# Designing a minibinder for a molybdenum cofactor biosynthesis protein

The surface to be covered is an exposed strand edge, flanked by helices and loops, on a molybdenum cofactor biosynthesis protein from Chloroflexota. The 72-residue binder lays a strand along that edge and brings two helices alongside. All structures and binding outcomes here are computed predictions, and none comes from an assay.

Target sequence: MKIMKNNKNLYYSIITSSDRCAAGDMHDKSGELIEKIMKSSKFSLHSRVILPDEFSLLENQLIEFFDDERISLILTTGGTGLSKRDVIPEVTEKLIERKIPGISEIMRIESYKNNKMSILSRSVSGVKNNTLIINLPGSPNAIQENLNILISSIEHAVEIIMDSHTGNHPQ

Starting binder: MSLEEELERLEERIERAWRELFGSKKGPEIVVDPEDPDDEDPEERQIRMYKRLLKRLEALAEEKRRREEEKQ

In silico complex, binder last:
Amino acid sequence: MKIMKNNKNLYYSIITSSDRCAAGDMHDKSGELIEKIMKSSKFSLHSRVILPDEFSLLENQLIEFFDDERISLILTTGGTGLSKRDVIPEVTEKLIERKIPGISEIMRIESYKNNKMSILSRSVSGVKNNTLIINLPGSPNAIQENLNILISSIEHAVEIIMDSHTGNHPQ
Amino acid sequence: MSLEEELERLEERIERAWRELFGSKKGPEIVVDPEDPDDEDPEERQIRMYKRLLKRLEALAEEKRRREEEKQ
């Protein structure tokens, strides 16, 4: 059973996958924007991590987050395009137990209204253990649009995942 | 050793491994929420996360050195 404090009782983490951000050559505007938007949600930030586009580093960090029972939501940004260095979808697919294709589909469809290249996104969303993961796009504008559309659905999805354990969490 | 001293030493080791792997002085960044009242120990959590990252970076650096020796 989770212990509730104050107004927030769910944790989330952010991973920015970007060689340039990790090297210090670019400021992580997208990760900061996610954190800012999520302040109005039911989630408290566990951590925000900037990593290069390296499969093994991304995989290890995701495993660490999935294994942390406090973390109910993982949001990634970057690494969903067609570059050989864009590996977040493949790392995510390797780790998740169940896919939620509708989340990624609606993000592509809604973003297409303003940017036709959104159909090239390889974003994945799914569940492992009791944790929801969503690959968000890399640009701040697309993040703002997608989170505005999704945040209520994300909160409900996490509540559904947690409700199978509410009050009866295995000891 | 204080948690601040331990963190500083971890950050130095991470920067060293990072430069060997990628050539950059700046490396990965981990930010934890210091203001969350539910966080039982944000400094200890950050240190734990950096220790795990360092272990992985050192393994990658060792693998890279091994592959380069095989090419010689």

Each mutant is made from, and compared with, the working design, meaning the best so far. Mutations are always in the binder.

## Around the target's A22

Problem: Predict the direction in which G27→M with M49→Y shifts affinity.

Solution: Downward; predicted affinity drops sharply. Loop residue G27 grazes target A22, while M49, in the second helix, rests on target S47 and F65. The mutant cannot be placed reliably. Either larger side chain might crowd the interface.

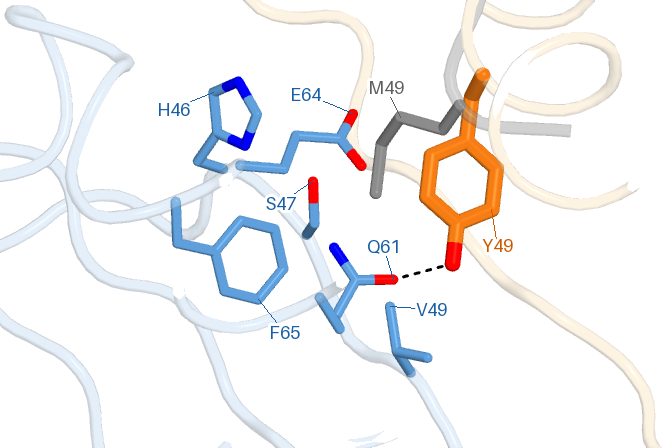
M49→Y near target S47 and F65, with the old side chain gray, the new one orange and target residues blue. These views use one predicted model apiece and draw its polar contacts as dashes; the text counts only contacts that most of the models share.

Problem: Is the effect of G27→A with D38→T positive, negative, or null?

Solution: Strongly negative, by prediction, and again the binding mode is uncertain. Loop residue D38 only brushes target Y11 beforehand. Both mutants so far replace G27, hinting that this loop needs glycine's backbone freedom, though neither isolates it.

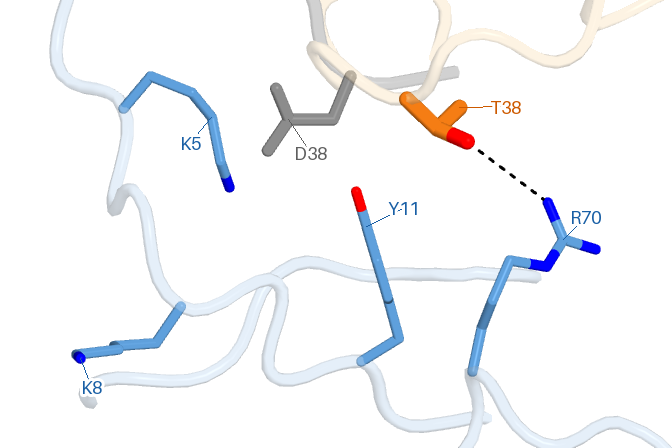
D38→T near target Y11 and R70.

Problem: Suppose W18→Y were introduced. What would happen to binding?

Solution: It would likely improve greatly. In the first helix, W18 lies against target A22 and P52; tyrosine keeps the P52 contact. Binder G27 gains a backbone hydrogen bond to target A22, V31 meets target R48, and R56 forms a salt bridge with target E64. The smaller ring may let the binder settle closer. This becomes the working design.

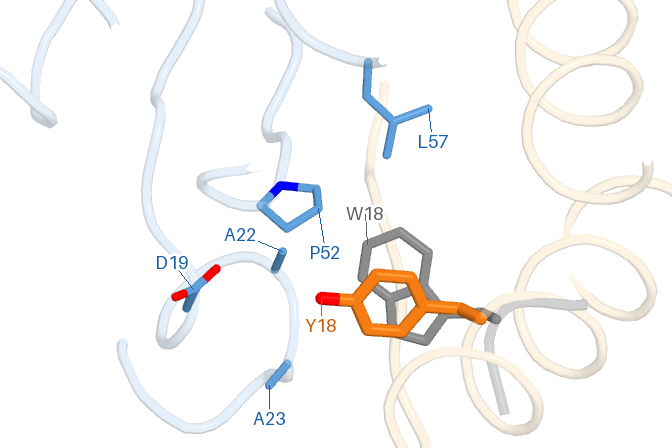
W18→Y beside target A22, A23 and P52.

## The paired strands and adjoining loops

Problem: Which way do E29→R, V31→N and V32→Q together shift affinity?

Solution: Steeply downward, as modelled. Binder E29 and V31 pair through their backbones with target I50 and R48, while V32 skims target H46 and S47. No dependable pose remains. Valine favors strand geometry, so losing two may loosen the pairing.

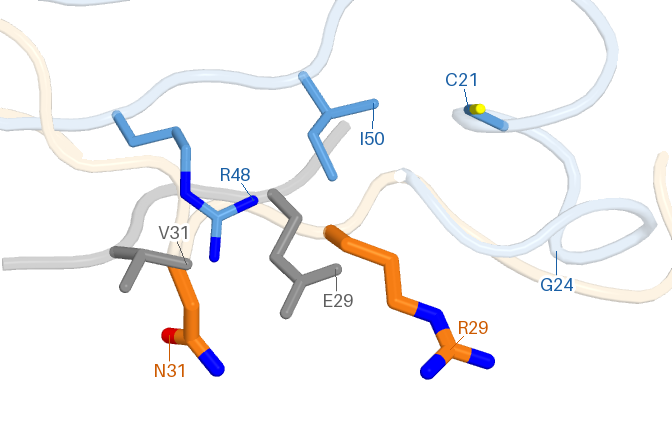
E29→R and V31→N, overlaid on the earlier pose, near target R48 and I50.

Problem: Is the combined effect of K26→Y, E29→V and D38→M positive, negative, or null?

Solution: The predicted effect is strongly negative. Beforehand, loop residue K26 lies against target A23 and G24, E29 against I50, and D38 just reaches Y11. Replacing these charges with greasier groups leaves the pose uncertain, so new contacts offer no explanation.

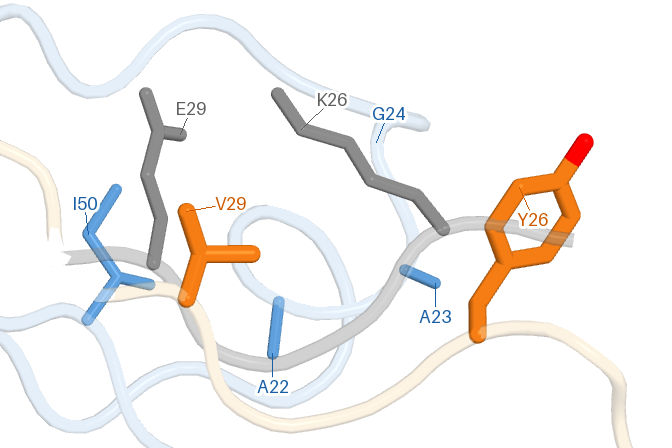
E29→V and K26→Y near target A23, G24 and I50.

## The second helix and the loop before it

Problem: Suppose E40→D and R52→Y were introduced. How would binding respond?

Solution: It would probably weaken greatly. Shortening the acid at loop position 40 breaks its salt bridge with target R70. Y52 touches target N60 and E64 but cannot keep arginine's salt bridge to E64. Either change could be responsible.

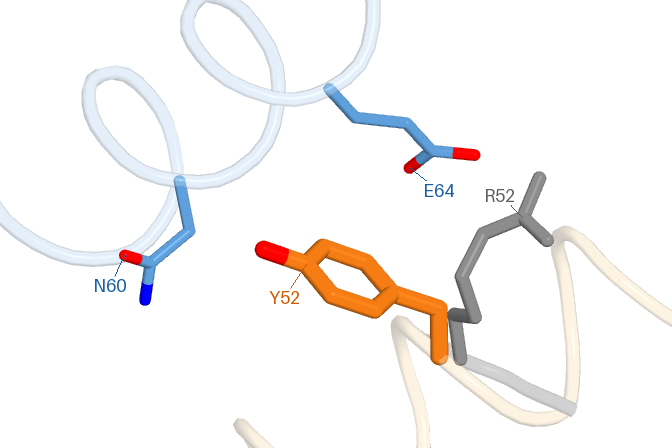
R52→Y beside target N60 and E64.

Problem: Predict how D36→L with R45→K shifts affinity.

Solution: Downward; affinity likely drops a long way. L36 touches target Y11 and H46 but loses aspartate's hydrogen bond to Y11. K45 gains a salt bridge with target D68 but loses arginine's hydrogen bond to the H46 backbone. New backbone bonds from binder D33 and P37 apparently do not compensate.

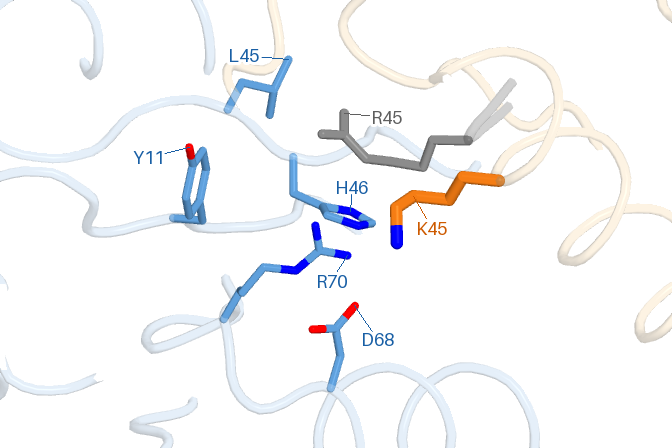
R45→K near target H46, D68 and R70.

Problem: What is the joint effect of V32→A, D33→N and D38→E?

Solution: Strongly negative, in the prediction. A32 and E38 make only glancing contacts, while N33 keeps aspartate's contact with target L45 and adds hydrogen bonds to the L45 and H46 backbones. As in the previous mutant, binder V31 loses its packing against target R48, and R56 its salt bridge to target E64. Local gains may come at the cost of overall fit.

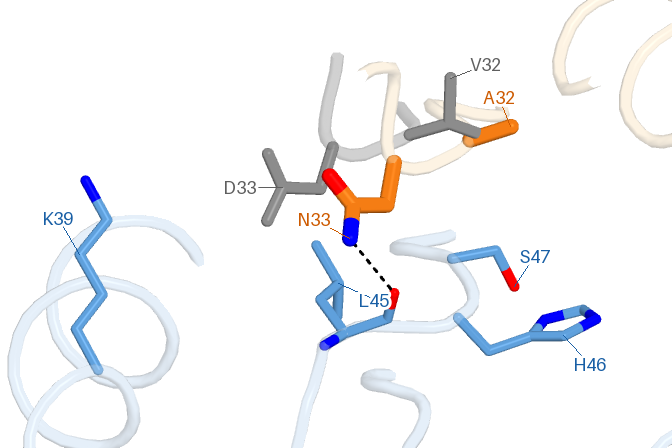
D33→N and V32→A near target L45, H46 and S47.

Problem: Suppose E11→K and V31→I were introduced. What would happen to binding?

Solution: It would likely improve. Position 11, in the first helix, has no lasting target contact either way. On the strand, I31 keeps valine's backbone bond and packing with target R48. Its extra carbon may cover that side chain better, but the contacts do not reveal which mutation helps. Both join the working design.

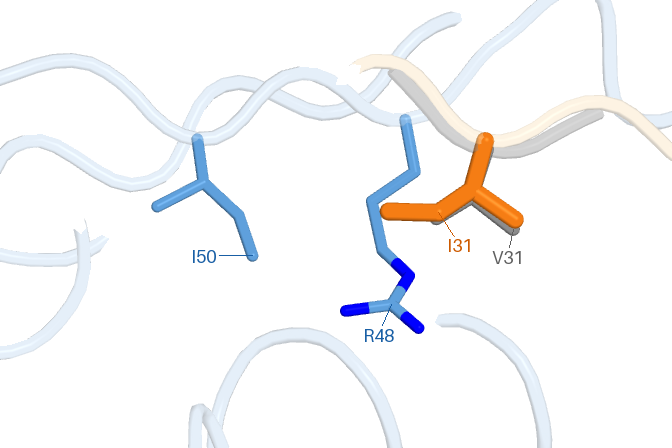
V31→I beside target R48 and I50.

Problem: In which direction does R45→T shift affinity?

Solution: Downward; affinity likely drops. Threonine scarcely reaches target H46, where arginine both packs and hydrogen-bonds to the backbone. Removing a positive charge near target R70, and gaining a salt bridge from binder D36 to R70, does not make up for it. Arginine's reach and bonding seem to matter more.

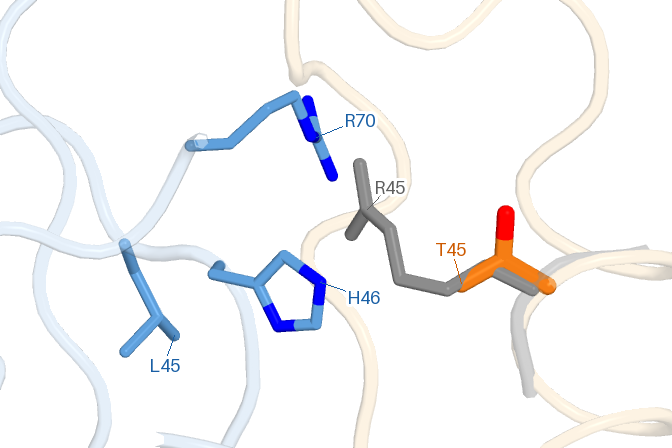
R45→T near target H46 and R70.

## Target N60 and the rims of the interface

Problem: Is the effect of R56→N positive, negative, or null?

Solution: Essentially null, by prediction. In the current working design, R56 of the second helix leans on target N60, and asparagine adds a hydrogen bond there. Binder L60 and K64 also reach target E54, yet these gains bring no clear benefit. The working design stands.

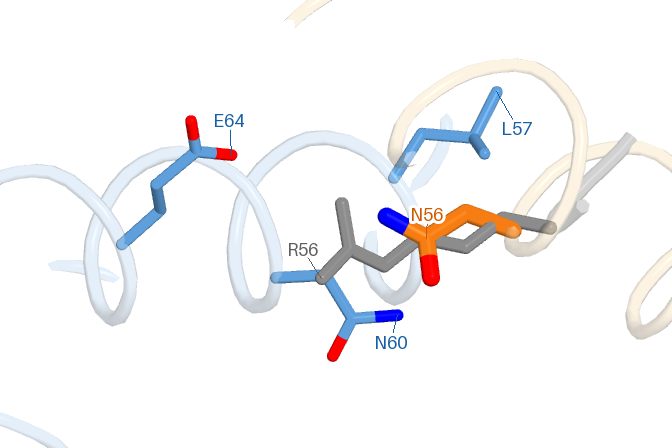
R56→N near target L57, N60 and E64.

Problem: Suppose I30→V, D41→S and R56→N were introduced. What would binding do?

Solution: Probably change very little. V30 preserves the strand's contact with target V49, loop position 41 stays clear of the target, and N56 again bonds to target N60. Binder R52 loses its salt bridge to target E64, suggesting that this pairing is dispensable. The mutant is set aside.

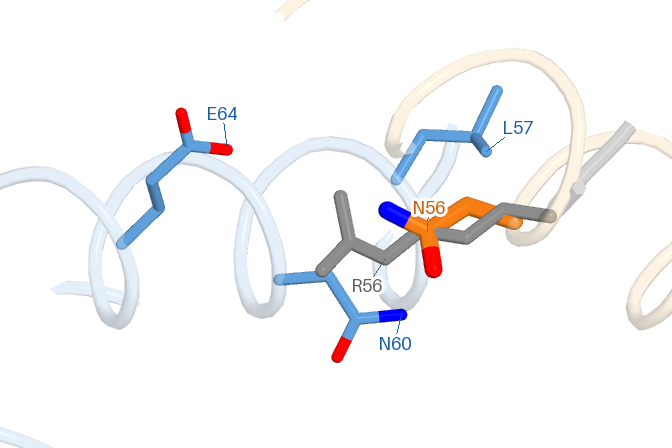
R56→N with target L57, N60 and E64.

Problem: Predict the direction in which D33→G, P37→I and R56→N shift affinity.

Solution: Upward; affinity likely rises. G33 trades a salt bridge with target K39 for a backbone bond to H46. Where P37 grazes target N9 and S44, isoleucine nestles against Y11, H46 and R70. Binder E35 replaces D36 in hydrogen-bonding to target Y11 and also bonds to S44. N56 bonds to target N60 but looks neutral alone, so the reshaped loop is the likelier cause. All three are carried forward.

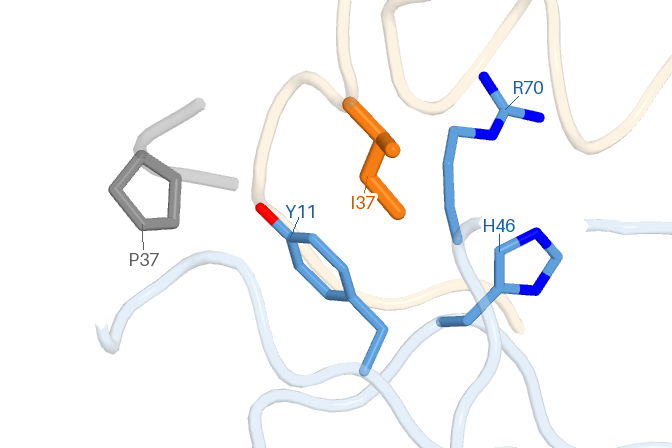
P37→I, with the old binder overlaid on the new pose, near target Y11, H46 and R70.

Problem: Is the effect of Y18→K with E40→R positive, negative, or null?

Solution: The predicted effect is strongly negative. K18 hydrogen-bonds to the backbone of target A22 but gives up the ring's packing on A22 and P52, and binder G27 loses its bond to A22. Reversing the charge at position 40 removes the salt bridge with target R70. Both losses plausibly contribute.

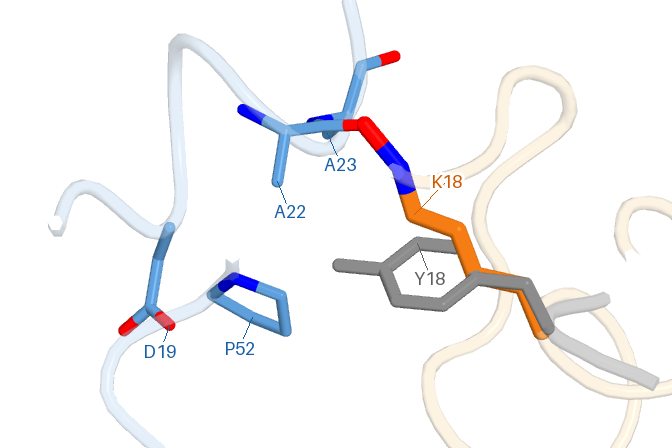
Y18→K near target A22 and P52.

Problem: Suppose I31→L, R52→A and L57→M were introduced. What would happen to binding?

Solution: Probably little change at all. L31 retains the backbone bond and packing with target R48, and binder M57 keeps the contact with target L57. A52 almost loses touch with target E64, again suggesting that this contact matters little. The working design stays.

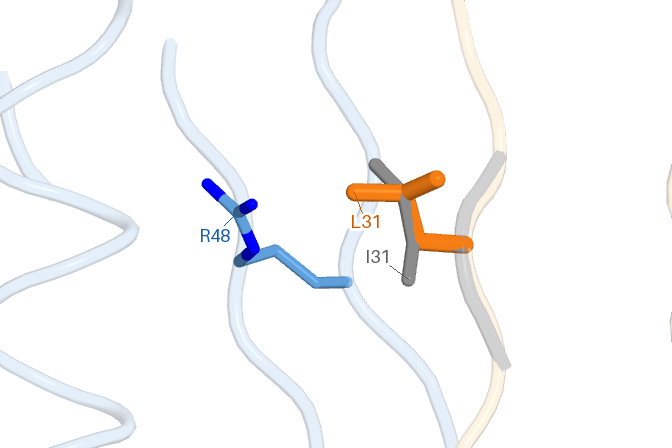
I31→L beside target R48.

## The whole interface

The best design carries E11→K, W18→Y, V31→I, D33→G, P37→I and R56→N. It is predicted to bind far better than the start, with a confidently modelled interface.

Final binder: MSLEEELERLKERIERAYRELFGSKKGPEIIVGPEDIDDEDPEERQIRMYKRLLKNLEALAEEKRRREEEKQ

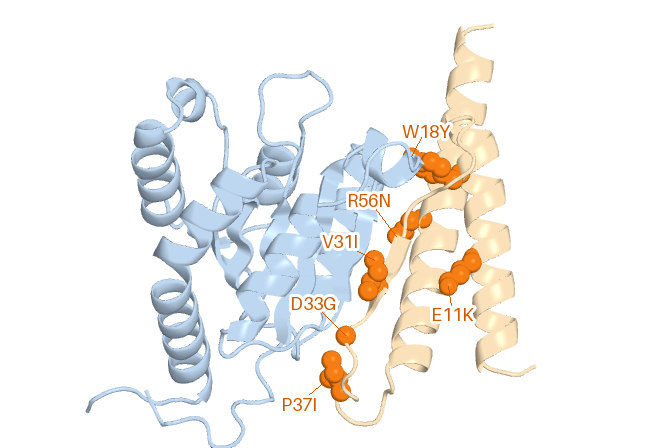
The final complex, with the target pale blue, the binder pale orange and side chains that differ from the start as orange spheres.

The predictions favor a binder strand, positions 29–31, paired with target R48–I50 and carrying aliphatic side chains at 30 and 31. They favor tyrosine over tryptophan at binder position 18, against target A22 and P52, and arginine at 45 to reach the target's H46 backbone. With less certainty, since these change only alongside other mutations, they favor glycine at 27 and 33, isoleucine at 37 against target Y11 and H46, glutamate at 40 facing target R70, and methionine at 49 against target F65.

Binder positions 56 and 57 appear tolerant, and 52 seems to accept alanine. The predictions argue against enlarging G27, making the strand more polar, removing the ring at 18, or giving up the bonds made by binder E40 and R45.